The target is immunity protein 27 of a polymorphic toxin system from Sphingomonadales, possibly just one domain of it. The site brings together strands, loops and one side of a helix, and the binder is a nanobody.

Target sequence: MMDPLLPHEIELTGKWIALDGDVQGDAVCERIDYLTEILDVVQDHPQAGGWRRLFRDPADGRYWELTYPQAELHAGGPPALRWISDDEMKQEYGFSG

Starting nanobody: QVQLVESGGGLVQAGGSLRLSCAASGSVSSINIMGWYRQAPGKERELVAAILINASGTYYADSVKGRFTISRDNAKNTVYLQMNSLKPEDTAVYYCAAIVGAGSYRYWGQGTQVTVSS

Computed backbone of the complex, before any changes:
């Protein structure tokens, strides 16, 4: 069983690593994959659609955003999962819980 | 495991059109993103377009915006790349890619050659 999100964590950033002429997600990518299966999907971003997706951690009620921060360089990978403050959530998603 | 089979490449004159297809088979239920990369001789492979499988969303590289359209047929586990107004600079091997989960694995097809003559 992979670890749940810890109280002090604020960002998980996956990387693709080169392996024998191919690429593979690192351990952080695998953990993000696991976490997105257990977190509650809330909604997609109003402008970016599913490329930015809001989740809620049912264990402690924190909100997290799945993004693809290297999309500008490589478009479509690897993922990141970051905690999102109430202020930013309202600004970006118009969501008030 | 996921297998990807590309088709639709070929030789075309500048200004012409081609439509690429990529059919996925195997463990397809875990695929969340499919897309097209290309690699010209002496260059690194670059992403051209991507589409979300289980949500709304597409992405296009700036060099192809307005000319290329990515689409999907989930019933056939197939994505398409409609390439219009082709330029010699679009000449490359085009690879289909499938991304599993949130990005933990990426699978490649064999590639299909697109050659645009001036």
């Amino acid at each position: 069983m992979m670890d749940p999100l810890l109280p002090h964590e604020i960002e998980l950033t996956g990387k693709w690593i080169a392996l024998d002429g191919d690429v593979q997600g690192d351990a952080v990518c695998e953990r993000i994959d696991y976490l997105t299966e257990i977190l509650d999907v809330v909604q997609d971003h109003p402008q970016a659609g599913g490329w930015r997706r809001l989740f809620r951690d049912p264990a402690d009620g924190r909100y997290w955003e799945l993004t693809y921060p290297q999309a500008e360089l490589h478009a479509g990978g690897p993922p990141a999962l970051r905690w999102i403050s109430d202020d930013e959530m309202k600004q970006e998603y118009g969501f008030s819980g | 495991q996921v297998q990807l089979v590309e088709s639709g490449g070929g030789l075309v004159q500048a200004g012409g059109s081609l439509r690429l297809s990529c059919a996925a088979s195997g463990s397809v239920s875990s695929i969340n993103i499919m897309g097209w990369y290309r690699q010209a001789p002496g260059k690194e492979r670059e992403l051209v377009a991507a589409i979300l499988i289980n949500a709304s969303g597409t992405y296009y590289a700036d060099s192809v915006k307005g000319r290329f359209t990515i689409s999907r047929d989930n019933a056939k586990n197939t994505v398409y790349l409609q390439m219009n107004s082709l330029k010699p600079e679009d000449t490359a091997v085009y690879y289909c890619a499938a991304i599993v989960g949130a990005g933990s694995y990426r699978y490649w097809g064999q590639g299909t050659q697109v050659t645009v003559s001036s």

All structures and rankings here are computed, so a change in binding means a change in how the predicted interface is rated, with nothing measured. Numbering runs sequentially along each chain and follows no antibody scheme.

At the start, the nanobody's Ile33 in CDR1 lies against target Trp51 and Tyr68, while CDR2 meets the loop carrying target Gly50 and Trp51. CDR3 covers target Trp16, on a strand, and hydrogen bonds to target Asp33 in the helix. Each variant is made from the best design so far, the incumbent, and compared with it.

The first variant, G57L in CDR2, ranks worse. The glycine only grazes target Trp51, and with leucine there the nanobody has no reliable predicted placement. Losing glycine's backbone freedom could disturb the loop, but there are no new contacts to check that against.

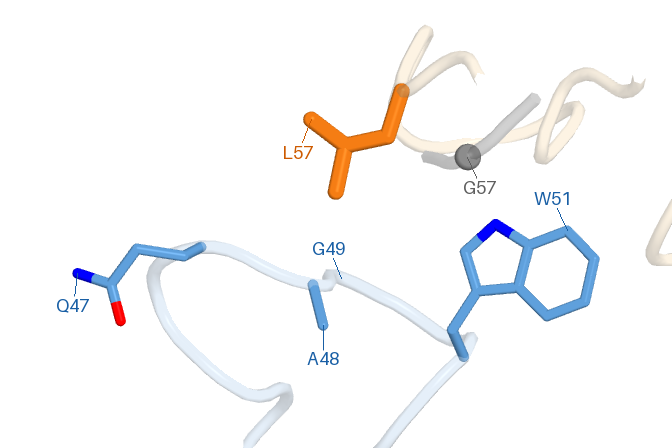
G57L near target Gln47, Ala48, Gly49 and Trp51, with the old side chain in gray, the new one in orange and target residues in blue. Throughout, dashed lines are the polar contacts of just the one model drawn; a bond that most other predictions lack is treated as absent in the text.

Combining Y59R in CDR2 with R106I in CDR3 ranks far better, and both mutations are carried forward. Tyr59 only brushes target Trp51 and Ala71, whereas Arg59 lies against target Trp51 and Tyr68 and hydrogen bonds to the latter's backbone. Arginine suits such a spot because its flat, charged tip can rest on aromatic rings while donating hydrogen bonds. Ile106 keeps the old contact with target Trp16 and adds packing and a backbone hydrogen bond to target Gln24. Nearby, the nanobody's Ala102 gains target Leu66 and Tyr68, although CDR3 gives up two other hydrogen bonds. This variant alone cannot divide the credit.

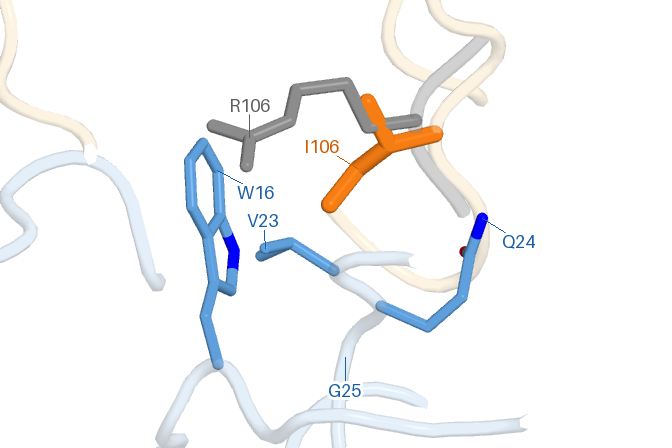
R106I beside target Trp16, Val23, Gln24 and Gly25.

With A102E, G103S and S104A, all in CDR3, the design ranks far worse. Glu102 reaches target Thr36, Ser103 meets target Trp16 and Pro79, and Ala104 touches target Cys29 and Glu30, so contact is plentiful. However, Ser104's hydrogen bond to target Asp33 is gone, and Glu102 puts a negative charge against that same aspartate. Removing an acid's partner while crowding it with another acid is a plausible cause.

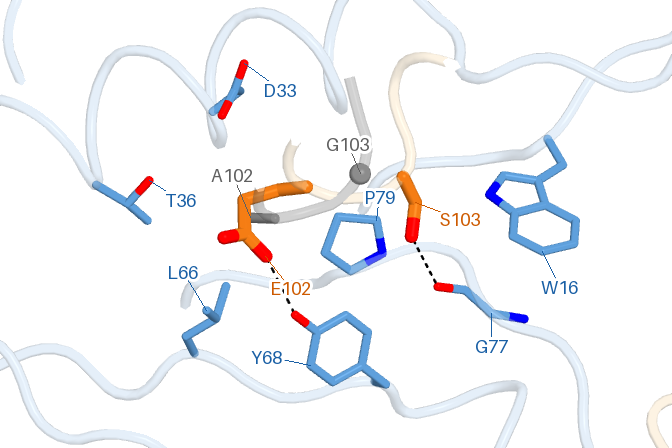
A102E and G103S among target Trp16, Asp33, Thr36, Tyr68 and Pro79.

I51F in CDR2 ranks better and joins the incumbent. Both isoleucine and phenylalanine make only glancing contact with target Trp51, so direct packing does not explain the gain. The backbone hydrogen bond to that tryptophan moves from the nanobody's Thr58 to Gly57, suggesting that the ring works indirectly, by adjusting how CDR2 sits.

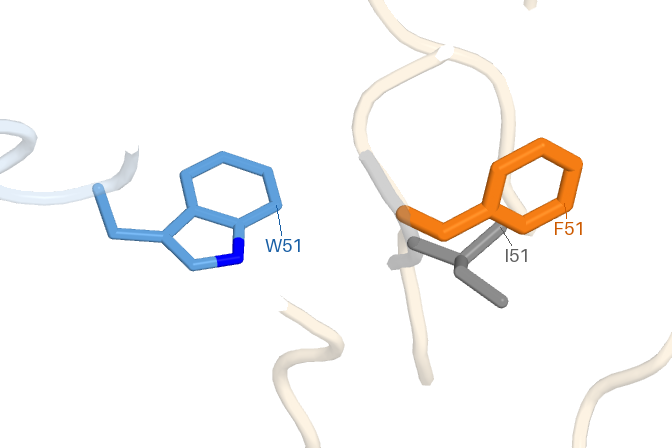
The nanobody's I51F mutation near target Trp51.

Three CDR2 mutations, L52F, I53F and R59Y, together rank far worse, with no dependable model of the complex. In the incumbent, Leu52 fits against target Gly50 and Trp51, Ile53 has no consistent contact, and Arg59 bonds to the backbone of target Tyr68. Crowding by the rings and loss of the arginine are both possible explanations.

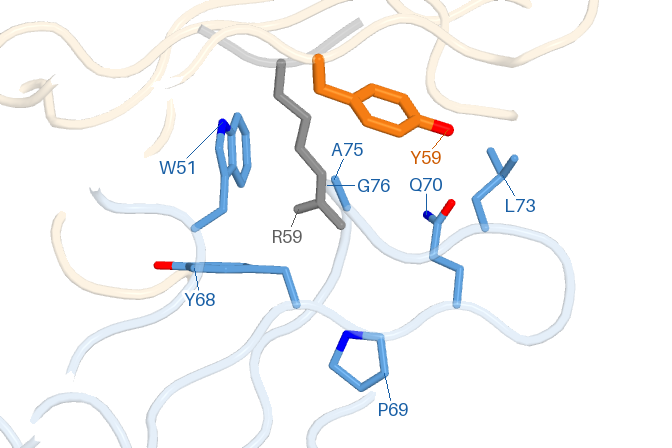
R59Y near target Trp51, Tyr68, Leu73 and Ala75.

I33W in CDR1 ranks about the same and is not kept. Tryptophan retains isoleucine's contacts with target Trp51 and Tyr68 and extends to target Trp16 and Gly77. The large ring evidently fits, but touching more of the target does not by itself improve predicted binding.

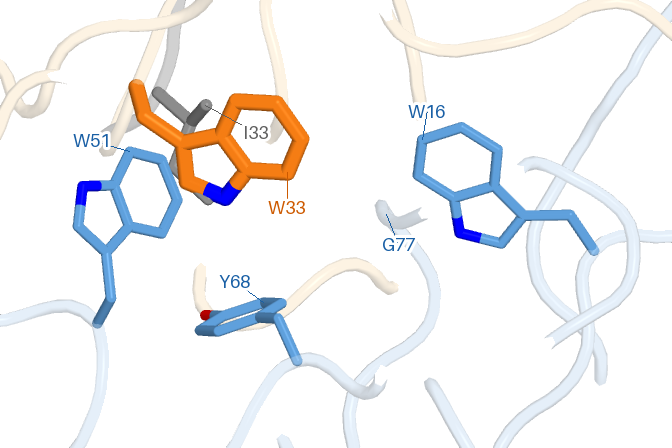
I33W with target Trp16, Trp51, Tyr68 and Gly77.

The CDR3 combination I99Y, A102H and I106L ranks far worse. Tyr99 reaches beyond target Trp16 to Ala75 and Gly76, and His102 forms side-chain hydrogen bonds to target Thr36 and Tyr68, but Leu106 trades target Gln24 for Val23. The nanobody shifts, and CDR2 loses the hydrogen bonds from Gly57 and Arg59. The larger side chains may be gaining local contacts at the expense of the overall fit.

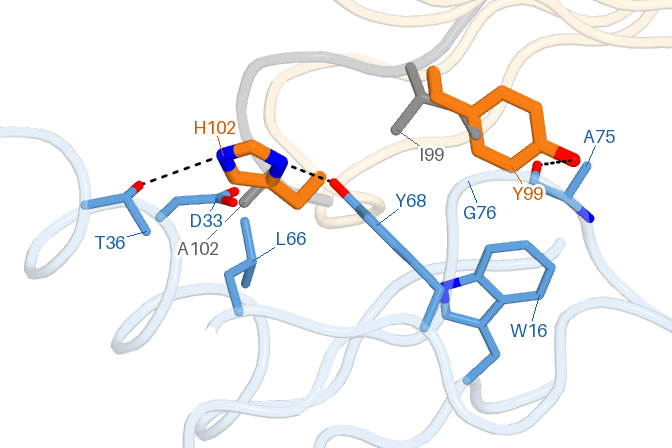
A102H and I99Y with target Trp16, Asp33, Thr36, Tyr68, Ala75 and Gly76.

Reverting a single CDR3 position, I106R, ranks far worse. Ile106 rests on target Trp16 and Gln24, and with arginine back the prediction finds no convincing arrangement. This isolates Ile106 as important in the incumbent, probably because a compact hydrophobic group suits the tryptophan surface better than a long, charged one.

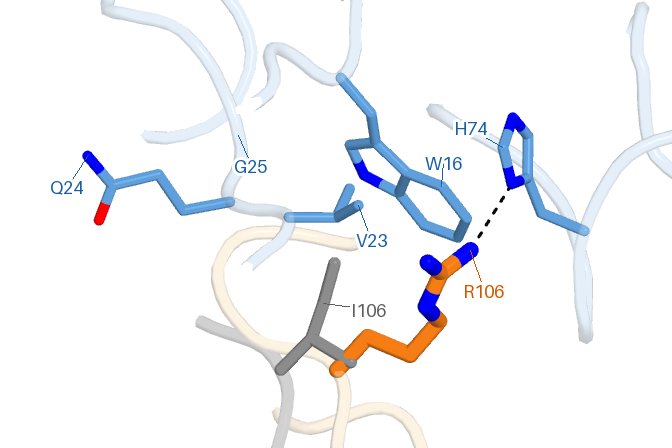
I106R near target Trp16, Val23, Gln24, Gly25 and His74.

Pairing A50W with S56T in CDR2 gives a variant that ranks far worse. The new Trp50 touches target Trp51, as alanine does, and adds target Ala71. Meanwhile, position 56 loses its backbone bond to target Gly50, Gly57 loses its bond to target Trp51, and Arg59 stops packing against target Tyr68. A reasonable reading is that the bulky ring wedges CDR2 away from the target loop.

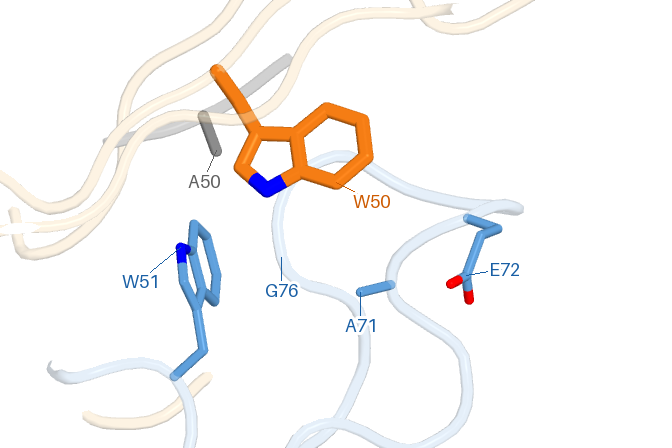
A50W beside target Trp51, Ala71, Glu72 and Gly76.

I33L, S56D and G103S, one mutation in each CDR, rank far worse as a set and leave the binding geometry uncertain. In the incumbent, Ile33 contacts target Trp51 and Tyr68, Ser56 pairs with the backbone of target Gly50, and Gly103 skims target Gly25, Cys29 and Pro79. Altered branching, a new charge or a less flexible CDR3 could each contribute.

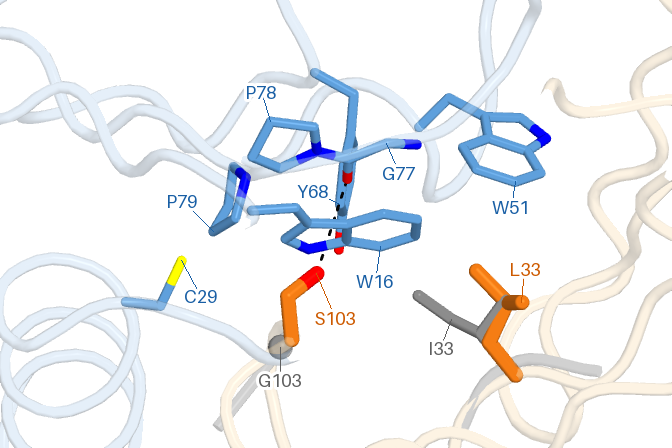
G103S and I33L with target Trp16, Cys29, Trp51, Tyr68 and Pro79.

A variant carrying S56T in CDR2 and I99F in CDR3 ranks worse. Thr56 keeps the backbone bond to target Gly50, and Phe99 stays on target Trp16, so the contacts do not explain the drop. They do show that threonine can preserve that bond, which points to A50W as the likelier reason it broke earlier.

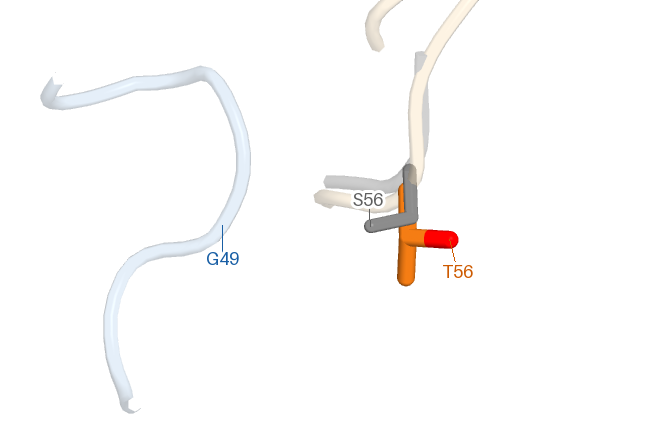
S56T next to target Gly49.

When A50F, G57R and R59W go into CDR2 together, the result ranks far worse, with no trustworthy placement. All three original residues engage target Trp51, Ala50 and Arg59 by packing and Gly57 through its backbone. Enlarging them all at once may overfill the space around that ring.

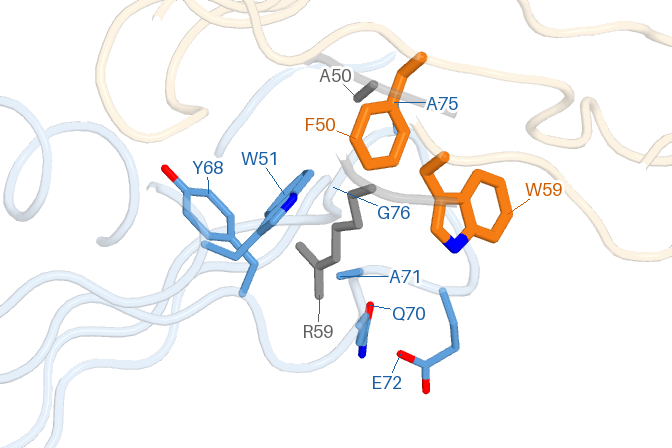
R59W and A50F near target Trp51, Tyr68, Ala71 and Ala75.

I99V in CDR3 leaves the ranking essentially unchanged, and the incumbent stays. Valine is one carbon smaller and loses steady contact with target Trp16, while framework residues Tyr37, Glu44 and Arg45 pick up target Gly77, Leu73 and His74, respectively. Either these changes offset each other, or Ile99's contact contributes little.

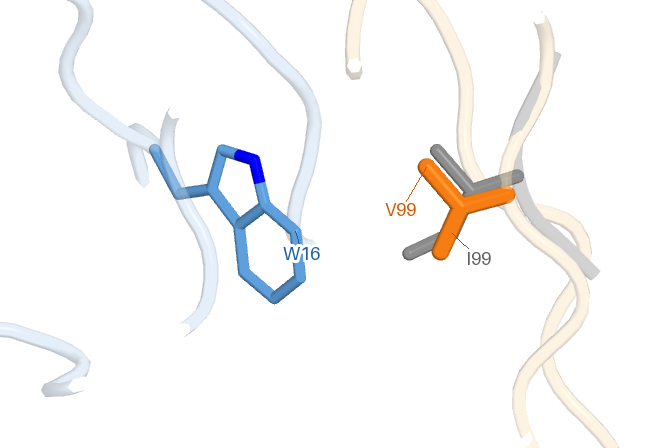
I99V beside target Trp16.

On its own, the CDR2 reversion R59Y ranks worse. Tyrosine lies against target Trp51 and Ala71 but lacks arginine's packing and hydrogen bond at target Tyr68, and the nanobody's Gly57 loses its bond to target Trp51. Arginine's reach and hydrogen bonding seem to serve better here than another ring. Both halves of the earlier Y59R and R106I pair now have separate support.

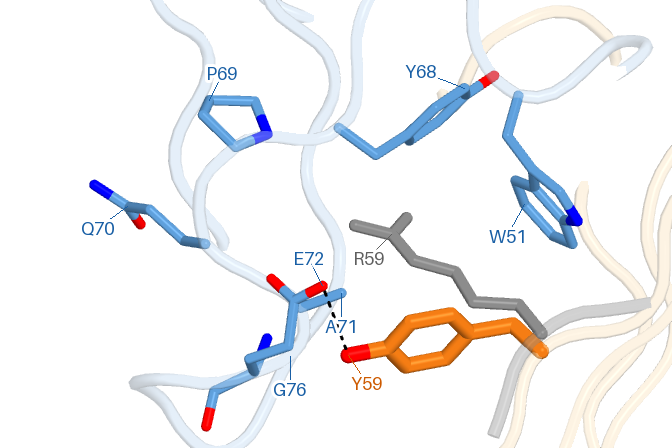
R59Y with target Trp51, Tyr68, Ala71 and Glu72.

Bringing together I33W, G57F and I99V, one in each CDR, ranks better, and this variant becomes the incumbent. Trp33 adds target Trp16 and Gly76 to isoleucine's contacts with target Trp51 and Tyr68. Phe57 keeps glycine's backbone bond to target Trp51 and lays its ring on target Ala48 and Gly49, small residues that let a flat group approach the backbone. Val99 still touches target Trp16. The gain comes despite Ser56 losing its bond to target Gly50 and Arg59 moving from target Tyr68 to Ala75.

Since I33W and I99V are each neutral alone, G57F is a tempting explanation, but it is not isolated, and the smaller valine might also make room for the tryptophan. Position 57 clearly need not be glycine, so the G57L result may reflect leucine's shape or its different surroundings.

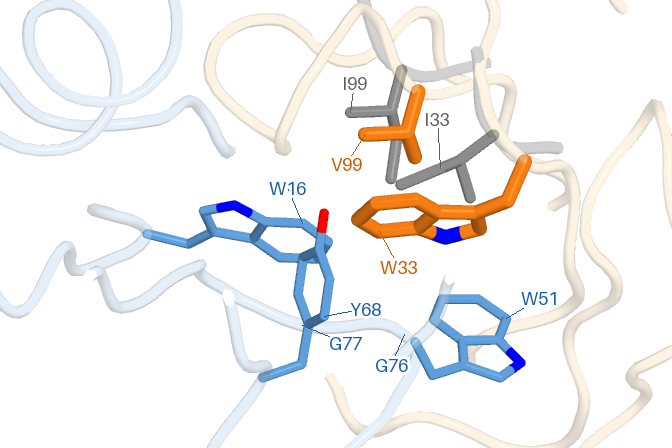
I33W and I99V among target Trp16, Trp51, Tyr68, Gly76 and Gly77.

W33M in CDR1 ranks far worse. Where tryptophan spans target Trp16, Trp51, Tyr68 and Gly76, methionine only grazes Trp51, and the nanobody's Ala50 loses its packing there too. A slim, flexible chain apparently cannot replace the broad ring. Isoleucine serves about as well as tryptophan in an earlier incumbent, so the need may be for rigid bulk, or may depend on the accompanying mutations.

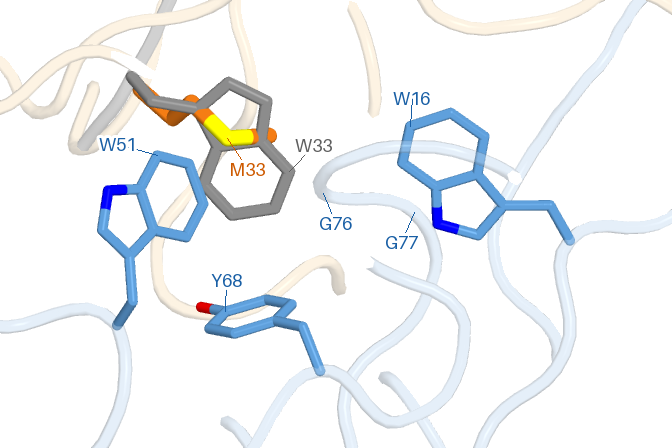
W33M with target Trp16, Trp51, Tyr68, Gly76 and Gly77.

With W33I, R59Y and V99T across the three CDRs, the variant ranks far worse and cannot be placed with confidence. It removes the ring bridging the target's aromatics, replaces the arginine on target Trp51 and Ala75, and makes a hydrophobic contact with target Trp16 more polar. R59Y is already unfavorable alone, but its share of this loss is unknown.

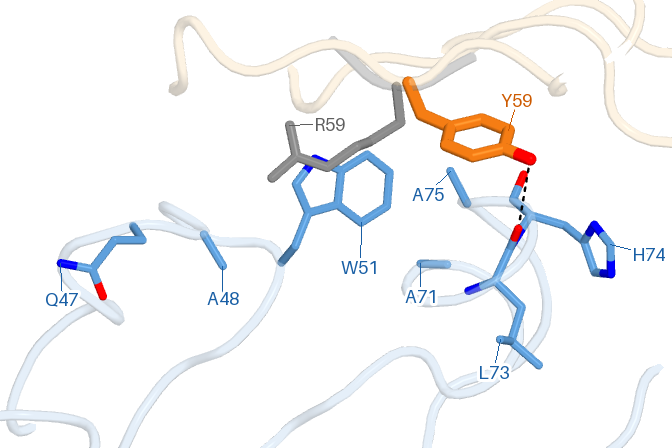
R59Y near target Trp51, Ala71, Leu73, His74 and Ala75.

The best design overall is the one produced by I33W, G57F and I99V, which also inherits I51F, Y59R and R106I. It ranks far better than the starting nanobody, and its interface is predicted with confidence.

Final nanobody: QVQLVESGGGLVQAGGSLRLSCAASGSVSSINWMGWYRQAPGKERELVAAFLINASFTRYADSVKGRFTISRDNAKNTVYLQMNSLKPEDTAVYYCAAVVGAGSYIYWGQGTQVTVSS

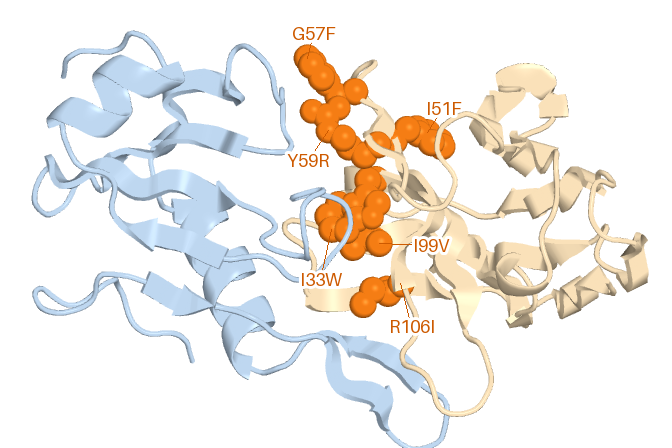
The whole final complex, with the target in pale blue, the nanobody in pale orange and side chains that differ from the start as orange spheres.

The predictions favor a binder that covers the target's Trp16, Trp51 and Tyr68 with closely fitting side chains. Tryptophan at nanobody position 33 touches all three. Around target Trp16, they favor compact, branched hydrophobics, isoleucine at 106 and valine or isoleucine at 99, supported by framework Tyr37 and Trp108. Around target Trp51, the preferred CDR2 has arginine at 59, phenylalanine at 51 and 57, and the original Ala50 and Leu52. At the helix, it keeps the small CDR3 residues Ala102, Gly103 and Ser104, with the serine hydrogen bonding to target Asp33.

The single mutations argue against arginine at nanobody position 106, tyrosine at 59, methionine at 33 and leucine at 57. Less directly, the combinations argue against large rings at 50 and 99, and against bulk or negative charge at 102, beside target Asp33. Extra contacts alone are a poor guide to predicted binding, especially when they displace hydrogen bonds elsewhere.